Binder mutations against an EthD domain-containing protein

The target is an EthD domain-containing protein with this sequence: MYRIVVNYHHPEDPQAFLEYYRTTHAPLAKNLSGLSNYTWGVAESLDGSQPPYFVSAVLDWPSKEAALADLGSAEGQAASADMANFAQAGASMYALDLETVV

The starting binder has this sequence: SLHFAQALPAAMASGDPELLKEVFKEVLEELKELREAAKSDEEAERLYRFNTEFMILMVMAGAYAYEQEGMTEAARVAEEMLEELRSQ

The predicted pose of the binder on its target:
């Protein structure tokens, strides 16, 4: 199982970010046919302070090869290009090769 | 600036080795400028890291796709760009 995590920094207009992500970006990125799971959420610090990121998105594939095939496809390139429309504050990205415990 | 975030996807989709080289050259110049700004600006540092990570992922996925489709010259150009981005 291969996971990509995208941690979006706090945007100038959080409500505009959420509206665009929910109604445009996530439906577009859902077209990645190799995905086994795709979730996102607004971050919350356990101590009530502002979290270091605004939104985290988590995308899972059965393998790294499946992820690369999706991301290299026309659908993947469209989803990647769409980040310019809402992620102006930037993001941090990393990948994991998951080990399953349960 | 993020204008290469729009130009690079189109160049990658074309599979044209000469267009890839041209766009990659522009991308590297912009990253170099952003890297210089990042030395004294925290926001520029975050954007430099984001753009570098995003470009690596996009180029890595594109190189994989080119290899699967037998597009040897485009794959070689993408691999060279990947090596350059990772050396930043």
């Amino acid at each position: 199982m291969y996971r990509i995590v995208v941690n979006y920094h706090h945007p100038e207009d959080p409500q505009a970010f959420l509206e665009y992500y929910r109604t445009t970006h996530a439906p577009l990125a859902k077209n990645l046919s190799g995905l086994s799971n795709y979730t996102w959420g607004v971050a919350e610090s356990l101590d009530g302070s502002q979290p270091p990121y605004f939104v985290s998105a988590v995308l899972d594939w059965p393998s790294k090869e499946a992820a690369l095939a999706d991301l290299g496809s026309a659908e993947g390139q469209a989803a990647s290009a769409d980040m310019a429309n809402f992620a102006q504050a930037g993001a941090s990205m990393y990948a994991l090769d998951l080990e399953t415990v349960v | 600036s993020l204008h290469f975030a729009q130009a690079l996807p189109a160049a990658m989709a074309s599979g044209d080795p000469e267009l890839l080289k041209e766009v990659f050259k522009e991308v590297l110049e912009e990253l170099k400028e952003l890297r210089e700004a990042a030395k004294s600006d925290e926001e520029a540092e975050r954007l430099y890291r984001f753009n570098t990570e995003f470009m690596i992922l996009m180029v890595m996925a594109g190189a994989y796709a080119y290899e699967q489709e037998g597009m040897t010259e485009a794959a070689r150009v993408a691999e060279e760009m990947l090596e350059e981005l990772r050396s930043q």

However plausible they seem, all structures and binding effects described here are computed predictions, not measurements.

Q: With the starting binder as the baseline, what does Tyr64Val do in the binder's third helix?

A: It is predicted to weaken binding, so the baseline keeps Tyr64. The tyrosine lies across Glu65, Leu68 and Ala69 on a target helix, whereas valine reaches only Leu68. The short side chain probably covers too little of this surface.

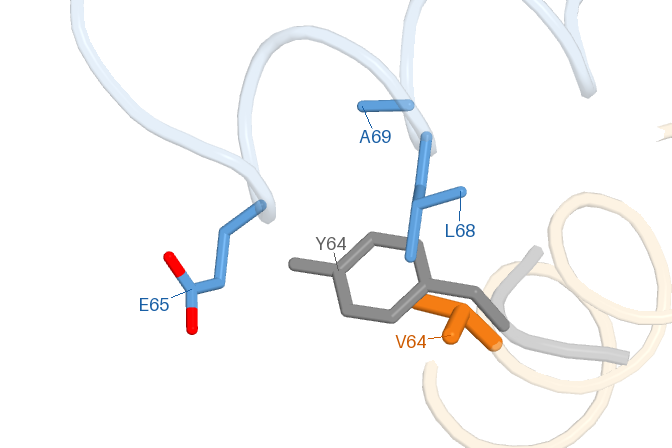
Binder mutation Tyr64Val is shown with the old side chain in gray, the new one in orange, and target Glu65, Leu68 and Ala69 in blue. Dashes in these pictures mark polar contacts in a single prediction; a bond that most other predictions lack is treated as absent in the text.

Q: How does Phe50Ile, also in helix 3, compare?

A: This variant ranks lower and is dropped. Phenylalanine rests against target Met83, Gly90 and Ala91, and isoleucine retains only Gly90. Both are hydrophobic, which suggests that the ring's reach and shape matter here.

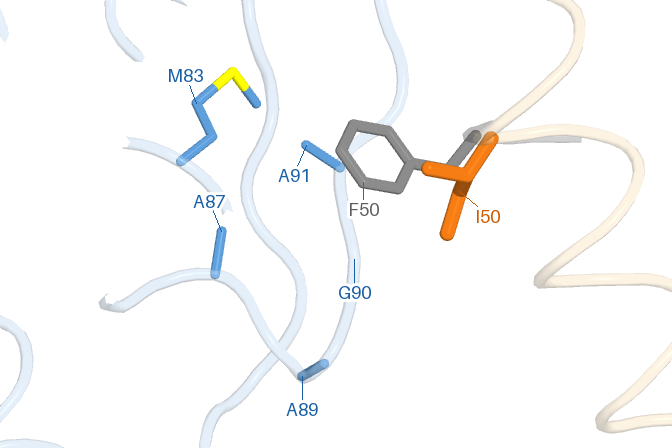
Phe50Ile is shown with target Met83, Gly90 and Ala91.

Q: What happens with Ala13Ser in the binder's first helix?

A: The mutation is predicted to be tolerated, ranking about level with the baseline, which stays unchanged. Either residue only grazes target Gln77, so the added hydroxyl appears to find little to do.

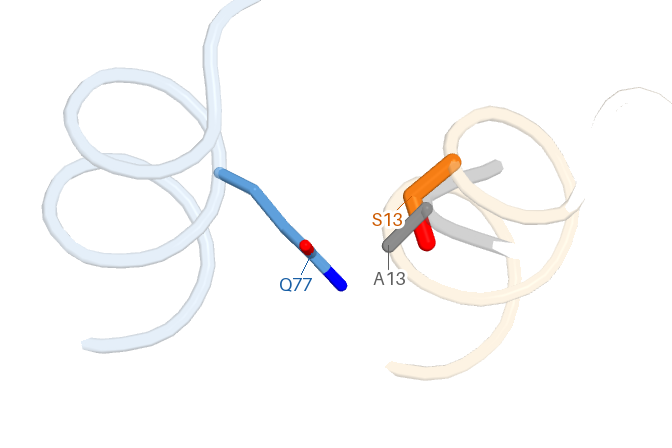
Ala13Ser appears beside target Gln77.

Q: What is the effect of Ala61Thr in helix 3?

A: It is predicted to diminish binding and is not kept. Threonine meets target Leu68 and Leu71 just as alanine does, but binder Leu57, a turn away, loses contact with target Ile4 and Leu71. The branched side chain may disturb the close fit of the helix.

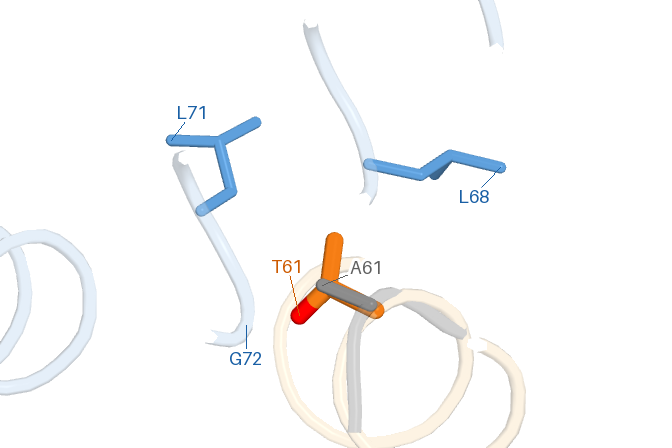
Ala61Thr is drawn with target Leu68, Leu71 and Gly72.

Q: How does Arg46Tyr, early in helix 3, fare?

A: It ranks lower, and Arg46 stays. Both side chains lie against target His9, so the contacts do not explain the difference.

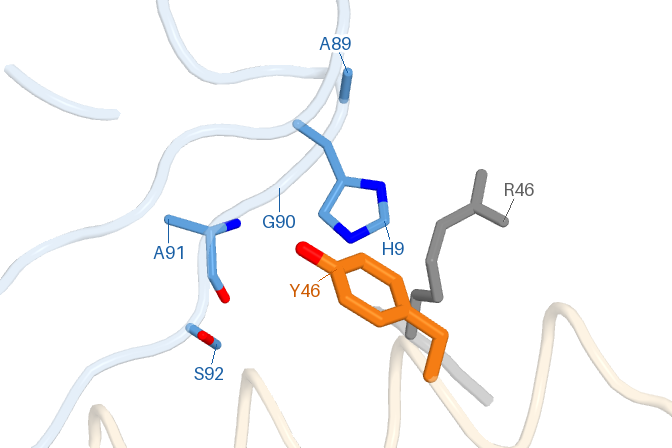
Arg46Tyr is shown with target His9 and Ala89 through Ser92.

Q: What does Leu57Phe do in the middle of helix 3?

A: The variant is predicted to bind more weakly and is set aside. Leucine touches target Ile4 and Leu71. Phenylalanine keeps Ile4 but exchanges Leu71 for target Met93, Tyr94 and Ala95. Reaching these new partners apparently does not make up for leucine's fit against the target helix.

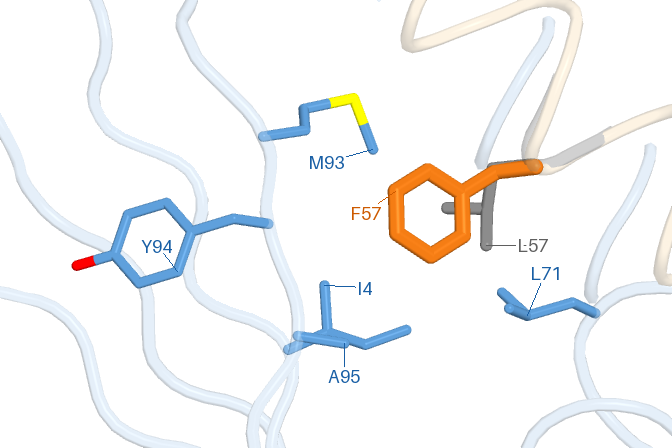
Leu57Phe appears with target Ile4, Leu71, Met93, Tyr94 and Ala95.

Q: What follows from Leu47Glu in helix 3?

A: This mutation is predicted to be damaging and is not carried forward. Leucine brushes the target loop at Gln88, Ala89 and Gly90, while glutamate makes no lasting target contact. Binder Phe50 also loses target Gly90, although binder Leu57 gains target Met93. Leu47 may help seat its neighbor against the loop.

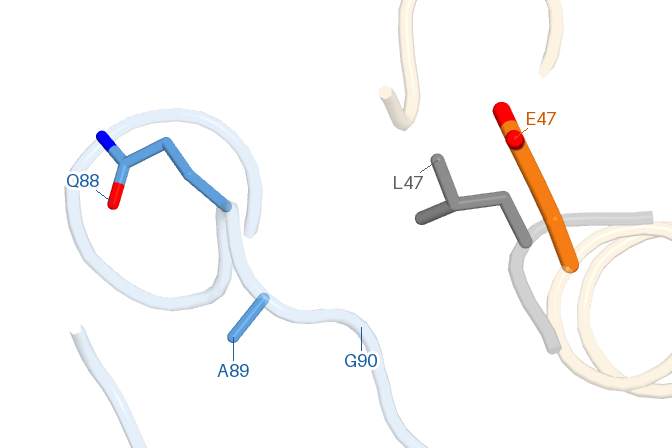
Leu47Glu is drawn with target Gln88, Ala89 and Gly90.

Q: And Leu47His at the same position?

A: It also ranks lower, leaving Leu47 in place. Histidine keeps the light touch on the loop, yet binder Phe50 again loses target Gly90. That shared loss suggests that leucine has a supporting role which neither polar replacement fills.

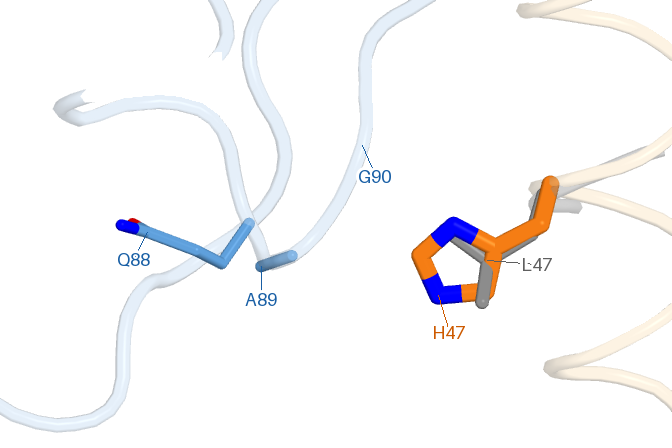
Leu47His is shown with target Gln88, Ala89 and Gly90.

Q: What does Ala65Asn do, late in helix 3?

A: It is predicted to strengthen binding, and this variant becomes the baseline. Asparagine preserves alanine's contact with target Gly72 and adds a hydrogen bond to the backbone of target Leu68. A longer, polar side chain may suit the accessible backbone along this stretch of target helix.

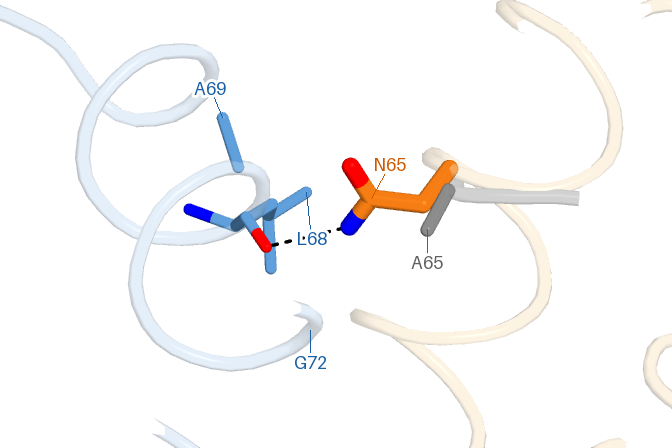
Ala65Asn appears with target Leu68, Ala69 and Gly72.

Q: How does Met60Phe in helix 3 compare with this baseline?

A: It ranks far lower, so Met60 is retained. Both residues contact target Leu68, but with phenylalanine binder Glu53 loses its hydrogen bond to the backbone of target Met93. Binder Leu57 also parts from target Ile4, and binder Ala61 from target Leu68. Meanwhile binder Gln6, Pro9 and Met12 gain contacts with target Ala84, Ala81 and Gln77, respectively. The rigid ring may tilt the binder toward helix 1 at the expense of helix 3.

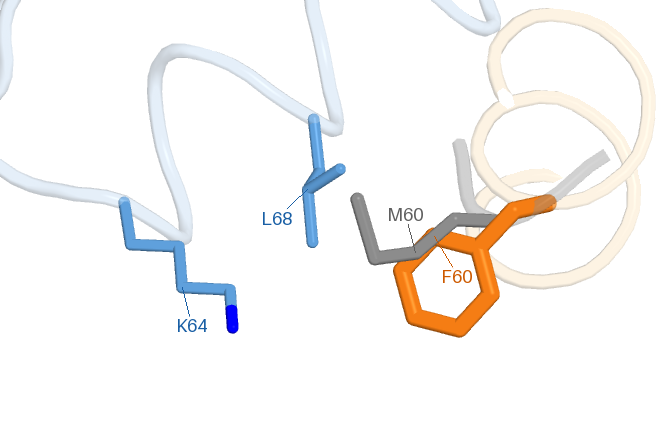
Met60Phe is drawn with target Lys64 and Leu68.

Q: What happens with Asn65Lys?

A: Predicted binding is about the same, and the baseline keeps Asn65. Lysine gives up the hydrogen bond to target Leu68 and only skims target Gly72. The contacts do not explain the level result, which suggests that this hydrogen bond is dispensable.

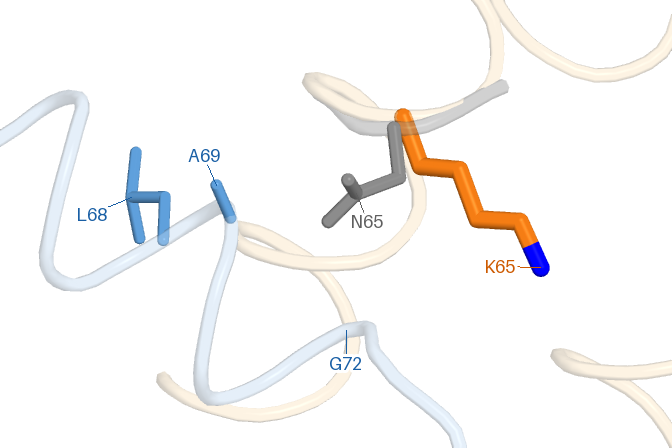
Asn65Lys is shown with target Leu68, Ala69 and Gly72.

Q: What is the effect of Pro9Glu in helix 1?

A: The mutation is predicted to boost binding and joins Asn65 in the baseline. In the preceding baseline, proline makes only glancing contact with target Gln77. Glutamate settles against that residue and forms a hydrogen bond with target Ser80. Binder Leu2 also gains target Met83, while binder Asn65 loses target Gly72. Glutamate's reach toward polar partners may help, as may removing a proline from a helix, and this variant cannot separate the two effects.

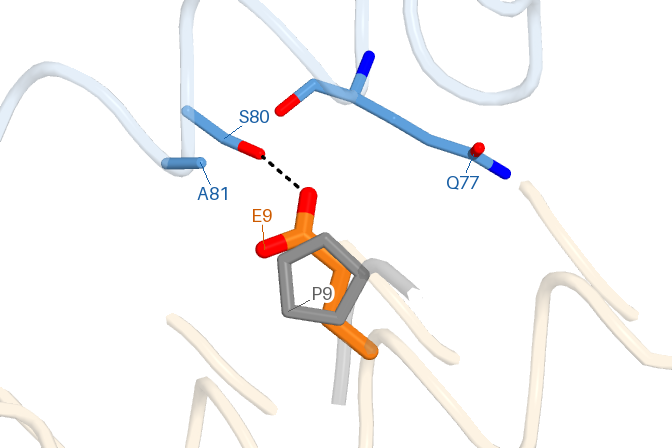
Pro9Glu appears with target Gln77, Ser80 and Ala81.

Q: Back in helix 3, how does Asn65Tyr fare?

A: Binding is predicted to weaken, so Asn65 remains. Tyrosine loses the hydrogen bond to the backbone of target Leu68 and hardly reaches target Gly72. Since lysine loses the same bond without a penalty, the bulky ring may be the cause, though the two comparisons use different baselines.

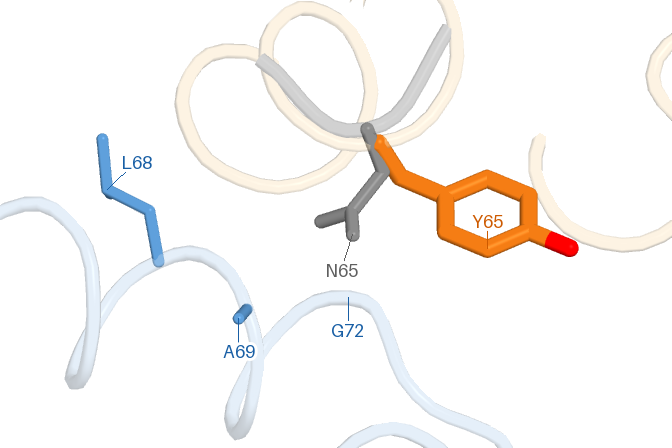
Asn65Tyr is drawn with target Leu68, Ala69 and Gly72.

Q: What does Phe54Leu do in the middle of helix 3?

A: This variant is predicted to bind more tightly and becomes the baseline. Leucine keeps the ring's contacts with target Ser80 and Met93 but lets go of Met83. In helix 1, binder Ala5 gains target Ala81, binder Glu9 gains target Ala78, and binder Gln6 forms a hydrogen bond with target Asn85.

There are losses too: binder Leu2 leaves target Met83, binder Leu57 leaves target Ile4, and the hydrogen bond from binder Glu9 to target Ser80 disappears. On balance, the smaller side chain may let helix 1 settle more comfortably on the target.

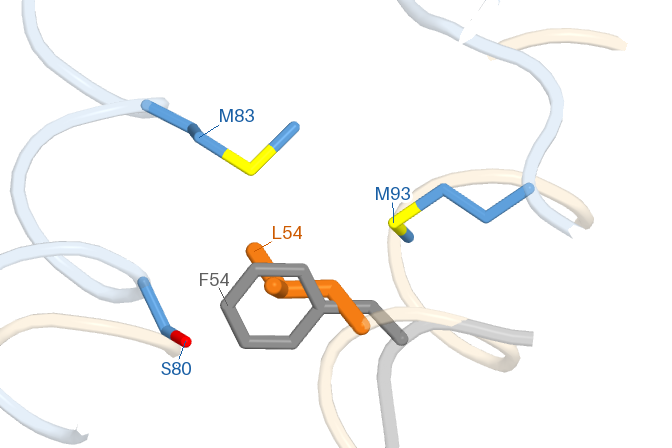
Phe54Leu is shown with target Ser80, Met83 and Met93.

Q: What follows from Ala61Gln in helix 3?

A: It is predicted to be severely damaging and is discarded. Alanine sits against target Leu68 and Leu71, but the glutamine variant cannot be placed reliably on the target, so its contacts are unknown. Together with the threonine result, this suggests there is room only for a small side chain.

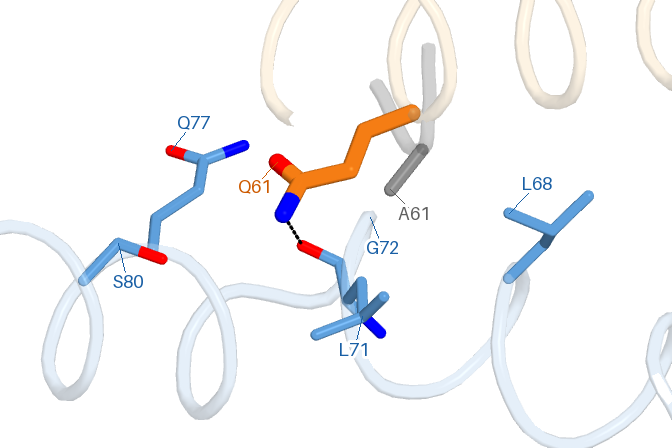
Ala61Gln appears with target Leu68, Leu71, Gly72, Gln77 and Ser80.

Q: How does Gly62Asn, at the next position, compare?

A: It ranks lower, and Gly62 stays. Both residues make only slight contact with target Gly72 and Gln77. With asparagine, however, binder Ala5, Gln6 and Glu9 lose their respective links to target Ala81, Asn85 and Ala78, while binder Leu57 regains target Ile4. A side chain here may nudge helix 1 out of position.

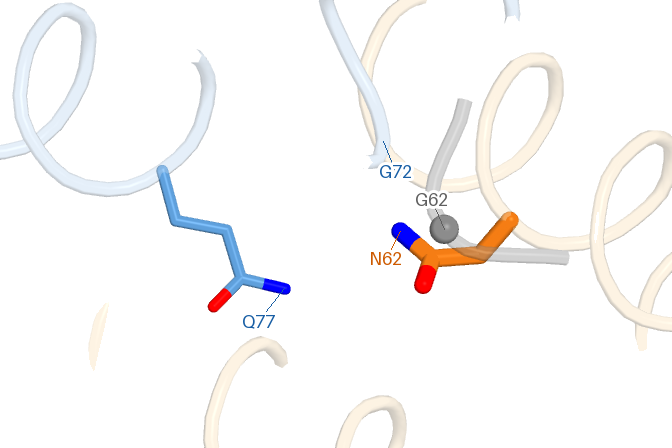
Gly62Asn is drawn with target Gly72 and Gln77.

Q: What happens with Phe50Leu in helix 3?

A: It is predicted to diminish binding greatly and is not kept. In this baseline, phenylalanine spans target Met83, Ala87, Gly90, Ala91 and Met93, whereas leucine holds only Gly90 and Ala91. Binder Gln6 trades its hydrogen bond to target Asn85 for contact with target Ala84, and binder Leu2 gains target Ala87. As with isoleucine, an aliphatic side chain seems unable to fill the ring's place.

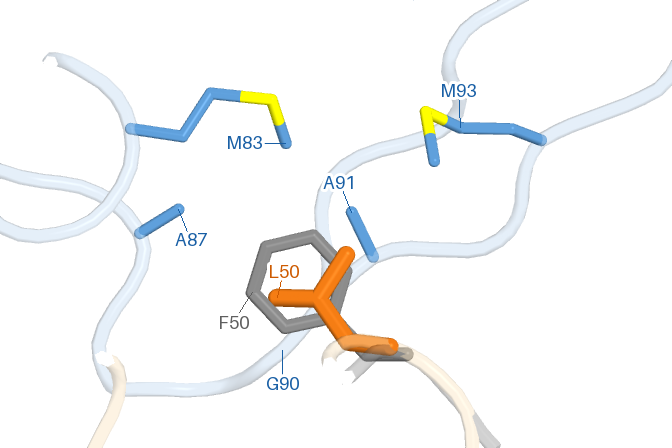
Phe50Leu is shown with target Met83, Ala87, Gly90, Ala91 and Met93.

The best design of the series carries Pro9Glu, Phe54Leu and Ala65Asn. It ranks far higher than the starting binder, and its interface is predicted with confidence.

Its sequence is: SLHFAQALEAAMASGDPELLKEVFKEVLEELKELREAAKSDEEAERLYRFNTELMILMVMAGAYNYEQEGMTEAARVAEEMLEELRSQ

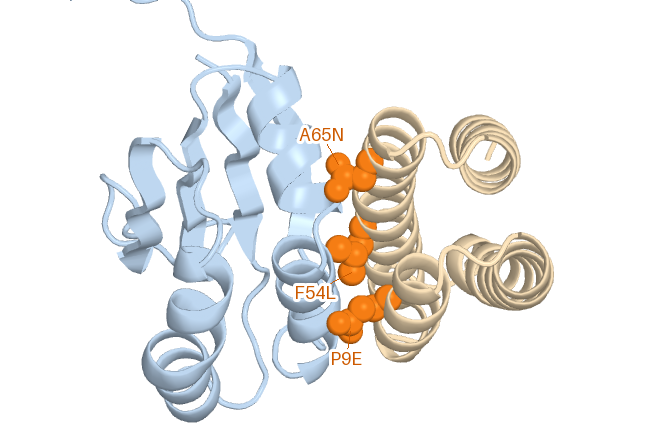
The whole final complex is shown with the target in pale blue, the binder in pale orange, and the side chains that differ from the start as orange spheres.

Against this target, the predictions favor a largely hydrophobic face on binder helix 3, with each side chain sized to its site. They prefer aromatic rings at Phe50, between target Met83, Gly90 and Met93, and at Tyr64, across target Glu65, Leu68 and Ala69. Between these they prefer Leu54, Leu57 and Met60, each of which outranks phenylalanine, along with a small Ala61 against target Leu68 and Leu71.

Around that face, the predictions favor polar residues on the binder: Glu9 by target Gln77, Arg46 by target His9, and asparagine or lysine at position 65. In the final model, binder Asn65 bonds to the backbone of target Gly72, rather than Leu68 as earlier. Hydrogen bonds also join binder Gln6 to target Asn85, binder Glu53 to the backbone of target Met93, and the backbone of binder Met58 to target Gln77, though no variant tests those three positions.

The predictions disfavor replacing the rings at binder positions 50 and 64 with smaller aliphatic side chains, enlarging Ala61 or Gly62, making Leu47 polar, or putting tyrosine at 46 or 65. The largest predicted penalties come from leucine at 50, phenylalanine at 60 and glutamine at 61.